Mutating an antibody Fv against BAF nuclear assembly factor 1

The target is BAF nuclear assembly factor 1 from Osteoglossocephalai: MSSTSQKHKDFVAEPMGEKKVTALAGIGDALGKRLEDKGFDKAYVVLGQFLVLKKDEELFRDWLKDTCSANSKQQGDCYGCLREWCDSFL

The starting Fv: VH: EVQLQQSGPELVKPGASVKMSCKASGYDNDFTLYNWVKQSHGKSLEWIGRILLINDITFYNQKFKGKATLTVDKSSRTAHMELRSLTSADSALYFCVRALIWEVGVLDYWGQGTTVTVSS VL: DILLTQSPAILSVSPGERVSFSCRASQSVSKNLHWYQQRTNGSPRLVIKYASELESGIPSRFSGSGSGTDFTLSINSVESEDIADYYCQQNNGRQLTFGGGTKLEIK

The site combines a helical stretch from Tyr44 to Val52, a loop from Pro15 to Glu18, the loop residues Lys54 and Lys55, and the end of the chain from Trp85 to Leu90. Antibody residues are marked HC (heavy chain) or LC (light chain) and numbered sequentially along each chain; unmarked residues belong to the target. All structures here are models, and every statement about binding is a prediction drawn from them, not a measurement. Each mutant is compared with the template, meaning the best design so far.

1. HC tryptophan 102 to isoleucine is predicted to weaken binding. In CDR-H3, the tryptophan lies against Gly17 and Tyr44 and forms a backbone-to-backbone hydrogen bond with Gly17. The mutant cannot be placed reliably, so its contacts are unknown. A small, branched side chain probably cannot cover the surface that the flat indole does.

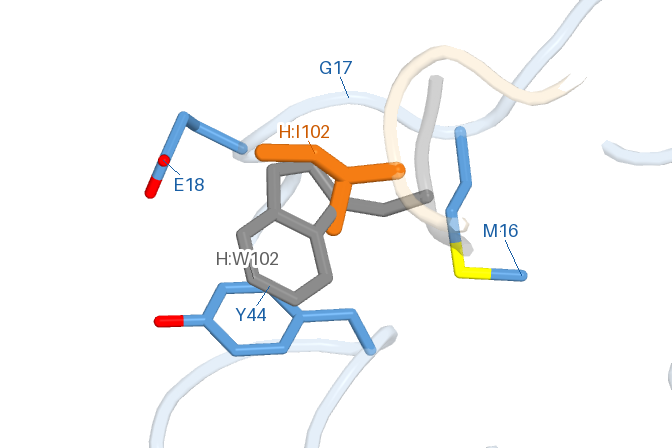
HC tryptophan 102 to isoleucine near Gly17 and Tyr44, with the old side chain in gray, the new one in orange and target residues in blue. These views use one predicted model apiece and draw its polar contacts as dashes; the text follows the consensus of the predictions, so the two can differ.

2. Three LC mutations come together: tyrosine 50 to arginine, glycine 93 to histidine and arginine 94 to phenylalanine. The prediction is weaker binding. In the template, LC Tyr50 rests on Pro15, LC Gly93 grazes Ser88 and Phe89, and LC Arg94 lies along Asp87 and Leu90. The model gives no dependable arrangement for the mutant, and the loss cannot be assigned to any one mutation.

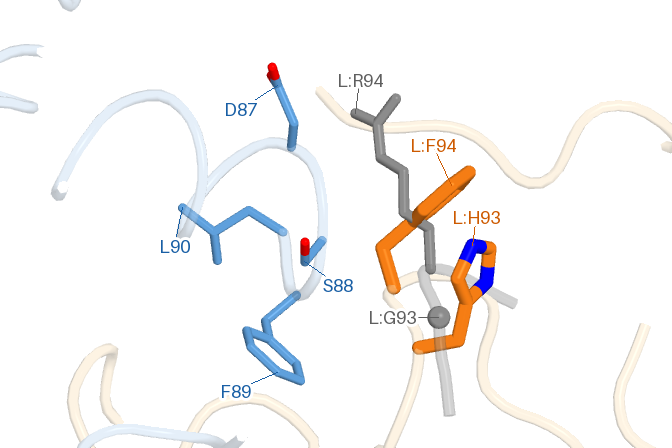
LC arginine 94 to phenylalanine and glycine 93 to histidine, with target residues Asp87 to Leu90.

3. HC leucine 33 to phenylalanine, HC phenylalanine 59 to valine and LC asparagine 91 to aspartate are together predicted to weaken binding greatly. HC Leu33 originally sits against Leu90, while HC Phe59 only brushes that residue and LC Asn91 lightly touches Pro15 and Phe89. With the mutant's position uncertain, there are no new contacts to explain the drop.

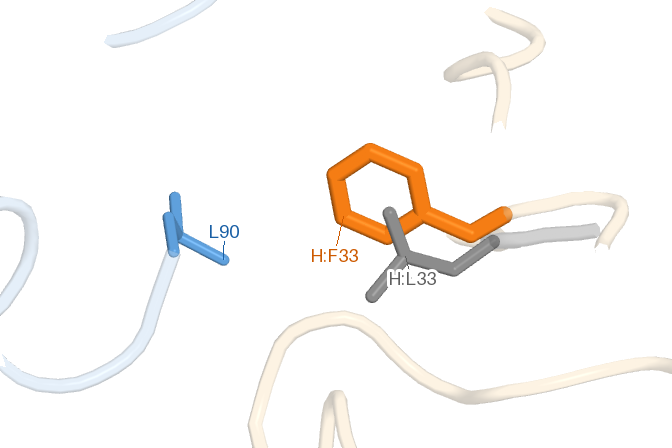
HC leucine 33 to phenylalanine beside Leu90.

4. On its own, HC leucine 33 to phenylalanine is predicted to weaken binding, again without a trustworthy placement. The ring may be too bulky for the space the CDR-H1 leucine occupies next to Leu90. The loss is smaller than in mutant 3, which suggests that one or both of the other mutations there added to it.

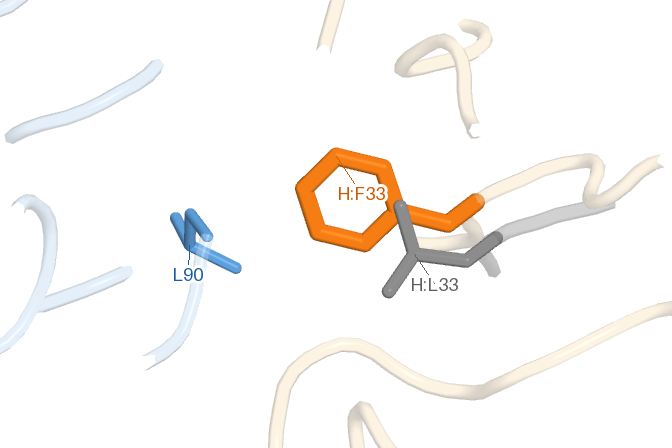
The single mutation HC leucine 33 to phenylalanine, with Leu90.

5. HC isoleucine 57 to glutamate is predicted to strengthen binding greatly. This CDR-H2 isoleucine makes only glancing contact with Leu51, whereas the glutamate forms a salt bridge with Lys55. Trading an underused hydrophobic group for a complementary charge is the likely source of the gain. The neighbors adjust too: HC Phe31 reaches Tyr44, HC Ile54 reaches Gly48, and HC Leu52 takes over from HC Leu33 against Leu90. HC Arg50 loses its hydrogen bond to the Phe89 backbone. This mutant becomes the template.

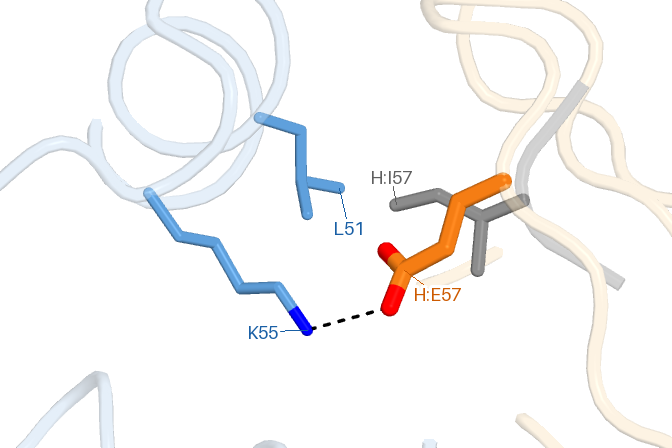
HC isoleucine 57 to glutamate, with Leu51 and Lys55.

6. With HC isoleucine 54 to leucine, predicted binding weakens. The CDR-H2 isoleucine spans Gly48, Leu51 and Val52, and leucine keeps the latter two but loses Gly48. Contact with Leu90 also passes from HC Leu52 back to HC Leu33. The two side chains are isomers, so shape seems to matter: branching nearer the backbone may fit better where the glycine leaves the helix exposed.

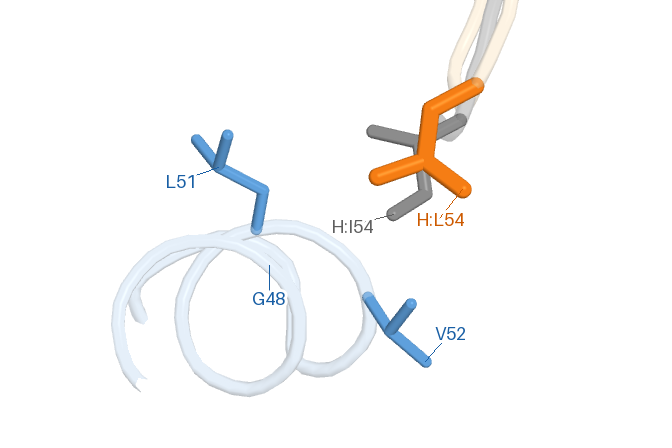
HC isoleucine 54 to leucine against Gly48, Leu51 and Val52.

7. LC glycine 93 to phenylalanine leaves predicted binding essentially unchanged. The CDR-L3 glycine skims Ser88 and Phe89, and the phenylalanine skims only Ser88. There appears to be room for a ring here but little for it to bury against, so the template keeps glycine.

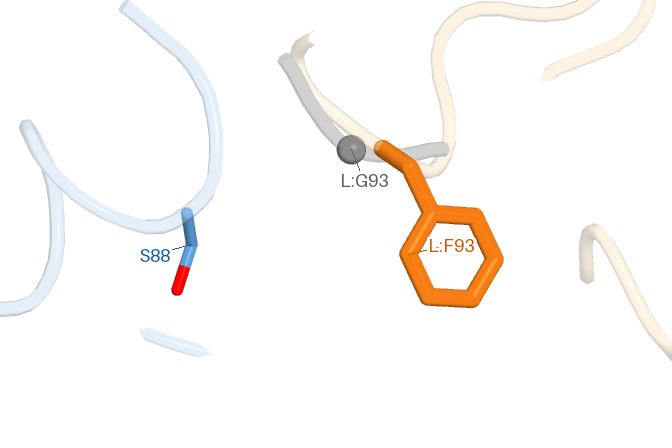
LC glycine 93 to phenylalanine near Ser88.

8. The combination of HC valine 104 to proline, LC asparagine 91 to methionine and LC arginine 94 to lysine is predicted to strengthen binding. HC Val104 contacts Leu90 in the template, and the proline extends this to Trp85 and Phe89. LC Lys94 keeps the arginine's contacts with Asp87 and Leu90, gives up Phe89, and no longer puts a positive charge close to Lys55. LC Met91 is as peripheral as the asparagine, just brushing Phe89, while LC Tyr50 regains contact with Pro15. Better hydrophobic packing and less charge repulsion are both plausible, but their shares cannot be separated. All three mutations enter the template.

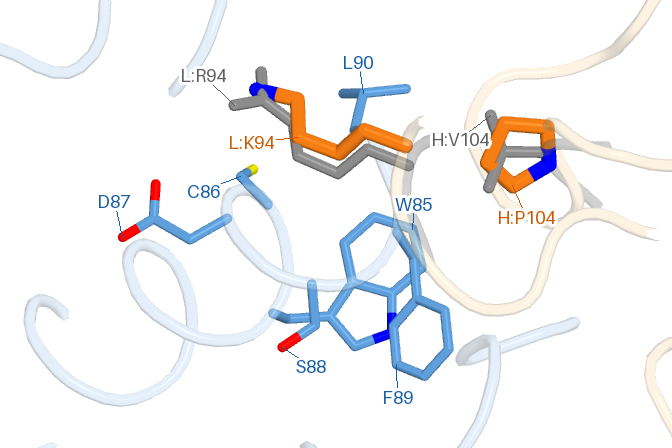
LC arginine 94 to lysine and HC valine 104 to proline, with target residues Trp85 to Leu90.

9. HC leucine 52 to tyrosine is predicted to weaken binding sharply. In CDR-H2, the leucine contacts both Leu51 and Leu90. Tyrosine stays against Leu90 and adds a hydrogen bond to its backbone, but loses Leu51. A compact aliphatic side chain linking the two target leucines seems to be worth much more than the added polar bond.

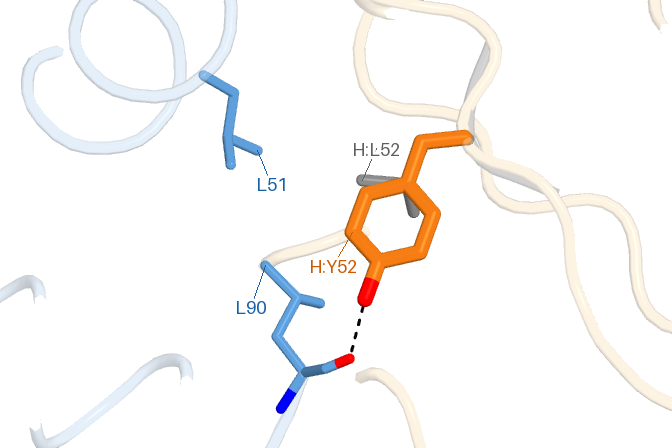
HC leucine 52 to tyrosine, with Leu51 and Leu90.

10. HC isoleucine 54 to leucine, now made in the updated template, is again predicted to weaken binding. As before, the side chain keeps Leu51 and Val52 but misses Gly48. HC Leu52 also comes away from Leu51 and Leu90, and HC Asn55 from Lys54. The same outcome in two backgrounds supports the idea that isoleucine helps seat this whole stretch of CDR-H2.

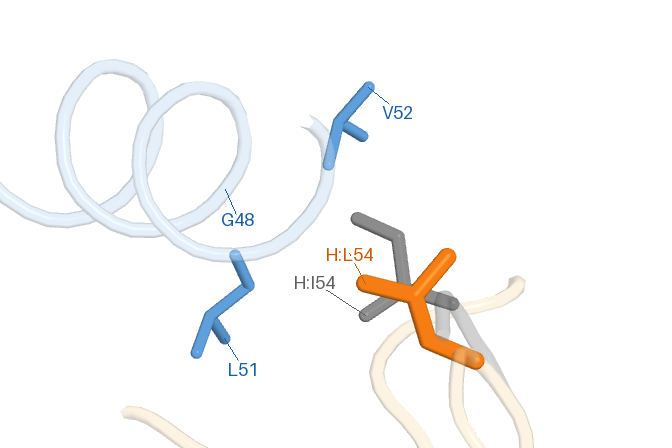
HC isoleucine 54 to leucine in the updated template, with Gly48, Leu51 and Val52.

11. Changing LC lysine 94 to tryptophan lowers predicted binding. Lysine lies along Asp87 and Leu90, whereas tryptophan hardly reaches Asp87 and loses Leu90. HC Arg50 now presses against Leu90 and LC Gly93 gains a backbone hydrogen bond with Ser88, but HC Phe31 leaves Gly48 and HC Leu52 leaves Leu90. A slim, flexible, positive side chain probably suits the spot beside the acidic Asp87 better than a rigid ring.

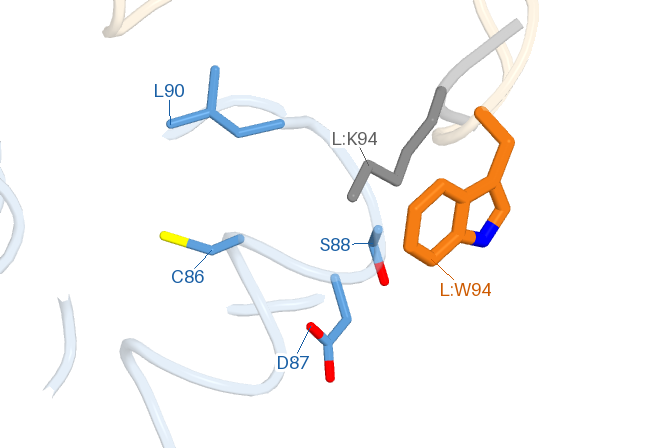
LC lysine 94 to tryptophan near Asp87, Ser88 and Leu90.

12. HC isoleucine 101 to tyrosine is predicted to weaken binding. The CDR-H3 tyrosine keeps the isoleucine's contacts with Leu47 and Leu51, and also reaches Tyr44 and Gly48, hydrogen bonding to their backbones. LC Lys94 picks up Phe89 as well. However, HC Phe31 loses those same Tyr44 and Gly48 contacts, and HC Leu52 loses Leu90. The larger residue apparently gains its contacts by displacing a well-placed neighbor.

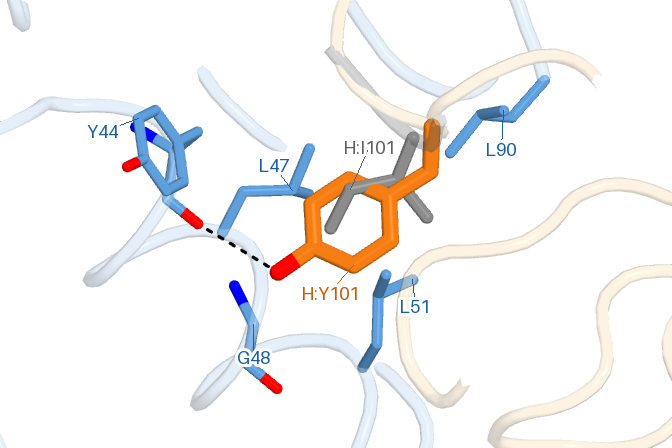
HC isoleucine 101 to tyrosine among Tyr44, Leu47, Gly48 and Leu51.

13. LC tyrosine 50 to phenylalanine makes no appreciable difference to predicted binding. Either ring rests on Pro15, a common pairing between aromatic residues and proline. The hydroxyl of this CDR-L2 residue therefore looks dispensable, though the template retains it.

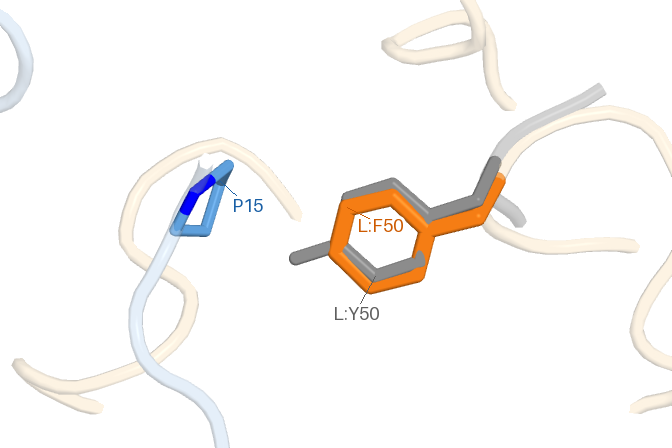
LC tyrosine 50 to phenylalanine beside Pro15.

14. For LC asparagine 32 to leucine, predicted binding is about the same. The CDR-L1 asparagine sits at the fringe of Pro15 and Phe89. Leucine settles properly against Pro15, but LC Tyr50 loses its own contact there. One partner seems simply to replace another, and the mutation is not kept.

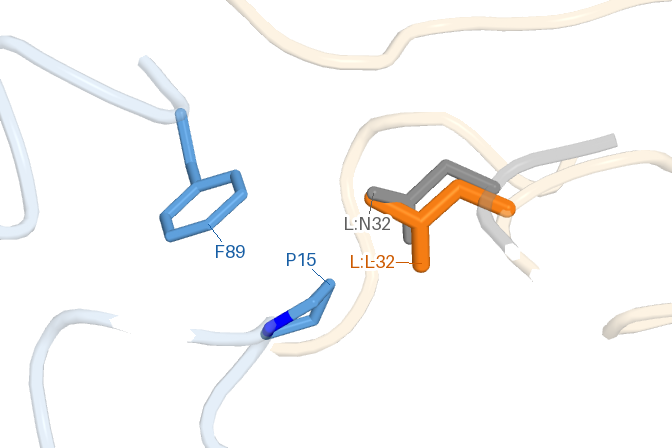
LC asparagine 32 to leucine, with Pro15 and Phe89.

15. LC glycine 93 to serine is predicted to neither strengthen nor weaken binding noticeably. Where glycine only grazes the target, LC Ser93 and its neighbor LC Lys94 form backbone hydrogen bonds with Ser88. LC Met91 also closes on Phe89, and HC Asn55 on Leu51. The contacts do not explain why these additions bring no gain, and glycine stays.

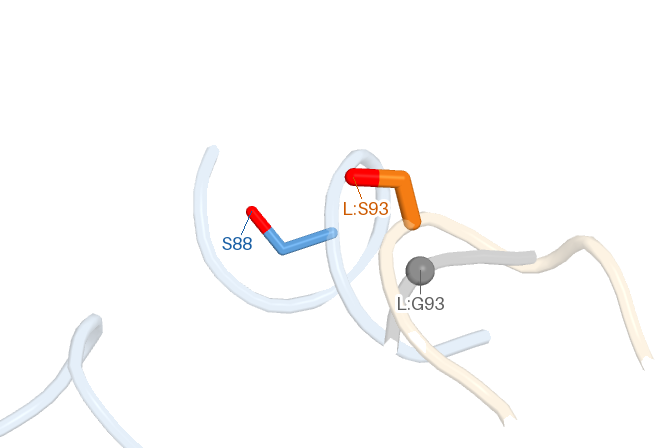
LC glycine 93 to serine next to Ser88.

16. Combining HC glutamate 57 to glutamine, HC glutamate 103 to aspartate and LC asparagine 32 to isoleucine is predicted to weaken binding. HC Gln57 replaces the Lys55 salt bridge with hydrogen bonds to Lys55 and the Leu90 backbone. HC Asp103 remains marginal, near Pro15 and now Gly17. LC Ile32 gains firmer contact with Pro15, as does LC Met91 with Phe89, while HC Leu52 loses Leu90 and HC Asn55 loses Lys54. Removing the charge pair is a plausible cause, but this mutant does not isolate it.

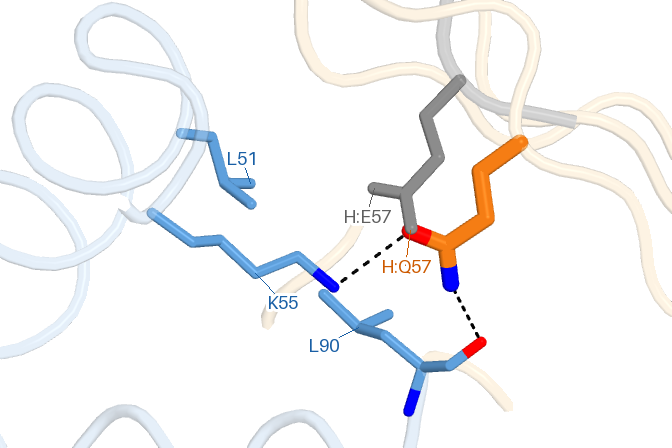
HC glutamate 57 to glutamine, with Leu51, Lys55 and Leu90.

17. HC glutamate 57 to valine, LC tyrosine 50 to isoleucine and LC glycine 93 to histidine are jointly predicted to weaken binding severely. Neither HC Val57 nor LC Ile50 keeps a stable hold on the target, so the Lys55 salt bridge and the ring on Pro15 both disappear. LC His93 just brushes Ser88, much as glycine does. HC Leu52 also loses Leu90, and HC Ile54 loses Gly48 and Leu51. The drop may well reflect several of these losses together.

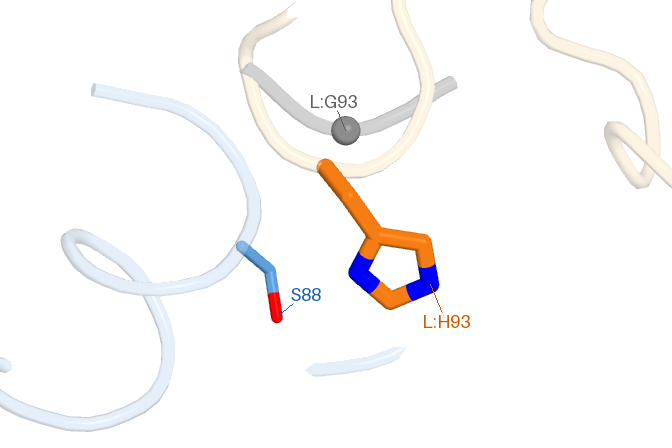
LC glycine 93 to histidine near Ser88.

The best design overall is mutant 8, which carries HC Glu57, HC Pro104, LC Met91 and LC Lys94. Its interface is modeled with confidence, and it is predicted to bind far more strongly than the starting Fv.

Its sequence: VH: EVQLQQSGPELVKPGASVKMSCKASGYDNDFTLYNWVKQSHGKSLEWIGRILLINDETFYNQKFKGKATLTVDKSSRTAHMELRSLTSADSALYFCVRALIWEPGVLDYWGQGTTVTVSS VL: DILLTQSPAILSVSPGERVSFSCRASQSVSKNLHWYQQRTNGSPRLVIKYASELESGIPSRFSGSGSGTDFTLSINSVESEDIADYYCQQMNGKQLTFGGGTKLEIK

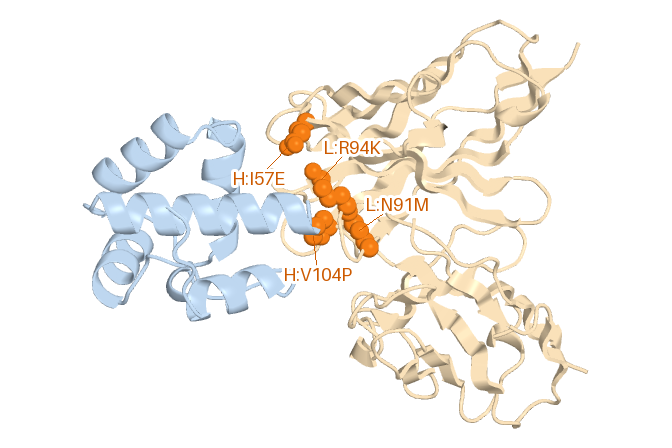
The final complex, with the target in pale blue, the binder in pale orange and the side chains that differ from the start as orange spheres.

For this target, the predictions favor a closely fitted hydrophobic center with a negative charge facing Lys55, supplied by HC Glu57. The helical face from Tyr44 to Val52 is best covered by HC Phe31 together with aliphatic residues at HC Ile54 and Ile101, while HC Leu52 links Leu51 to Leu90. HC Arg50 and HC Asn55 add hydrogen bonds to the backbones of Leu90 and Leu51, respectively.

Around that center, the models favor large, flat HC Trp102 over Gly17 and Tyr44, and an aromatic ring at LC 50 is a good fit for Pro15. HC Pro104 against Trp85, Phe89 and Leu90 and LC Lys94 beside Asp87 suit the end of the target chain, although their predicted benefit is seen only as a set with LC Met91. LC 32 and LC 93 tolerate the single substitutions tried but gain nothing from them.

The changes to avoid are aromatic residues at HC 33, 52 and 101, tryptophan at LC 94, leucine at HC 54, isoleucine at HC 102 and, probably, loss of the charge at HC 57. A new hydrogen bond or a wider reach is not predicted to pay off when it costs the existing hydrophobic packing.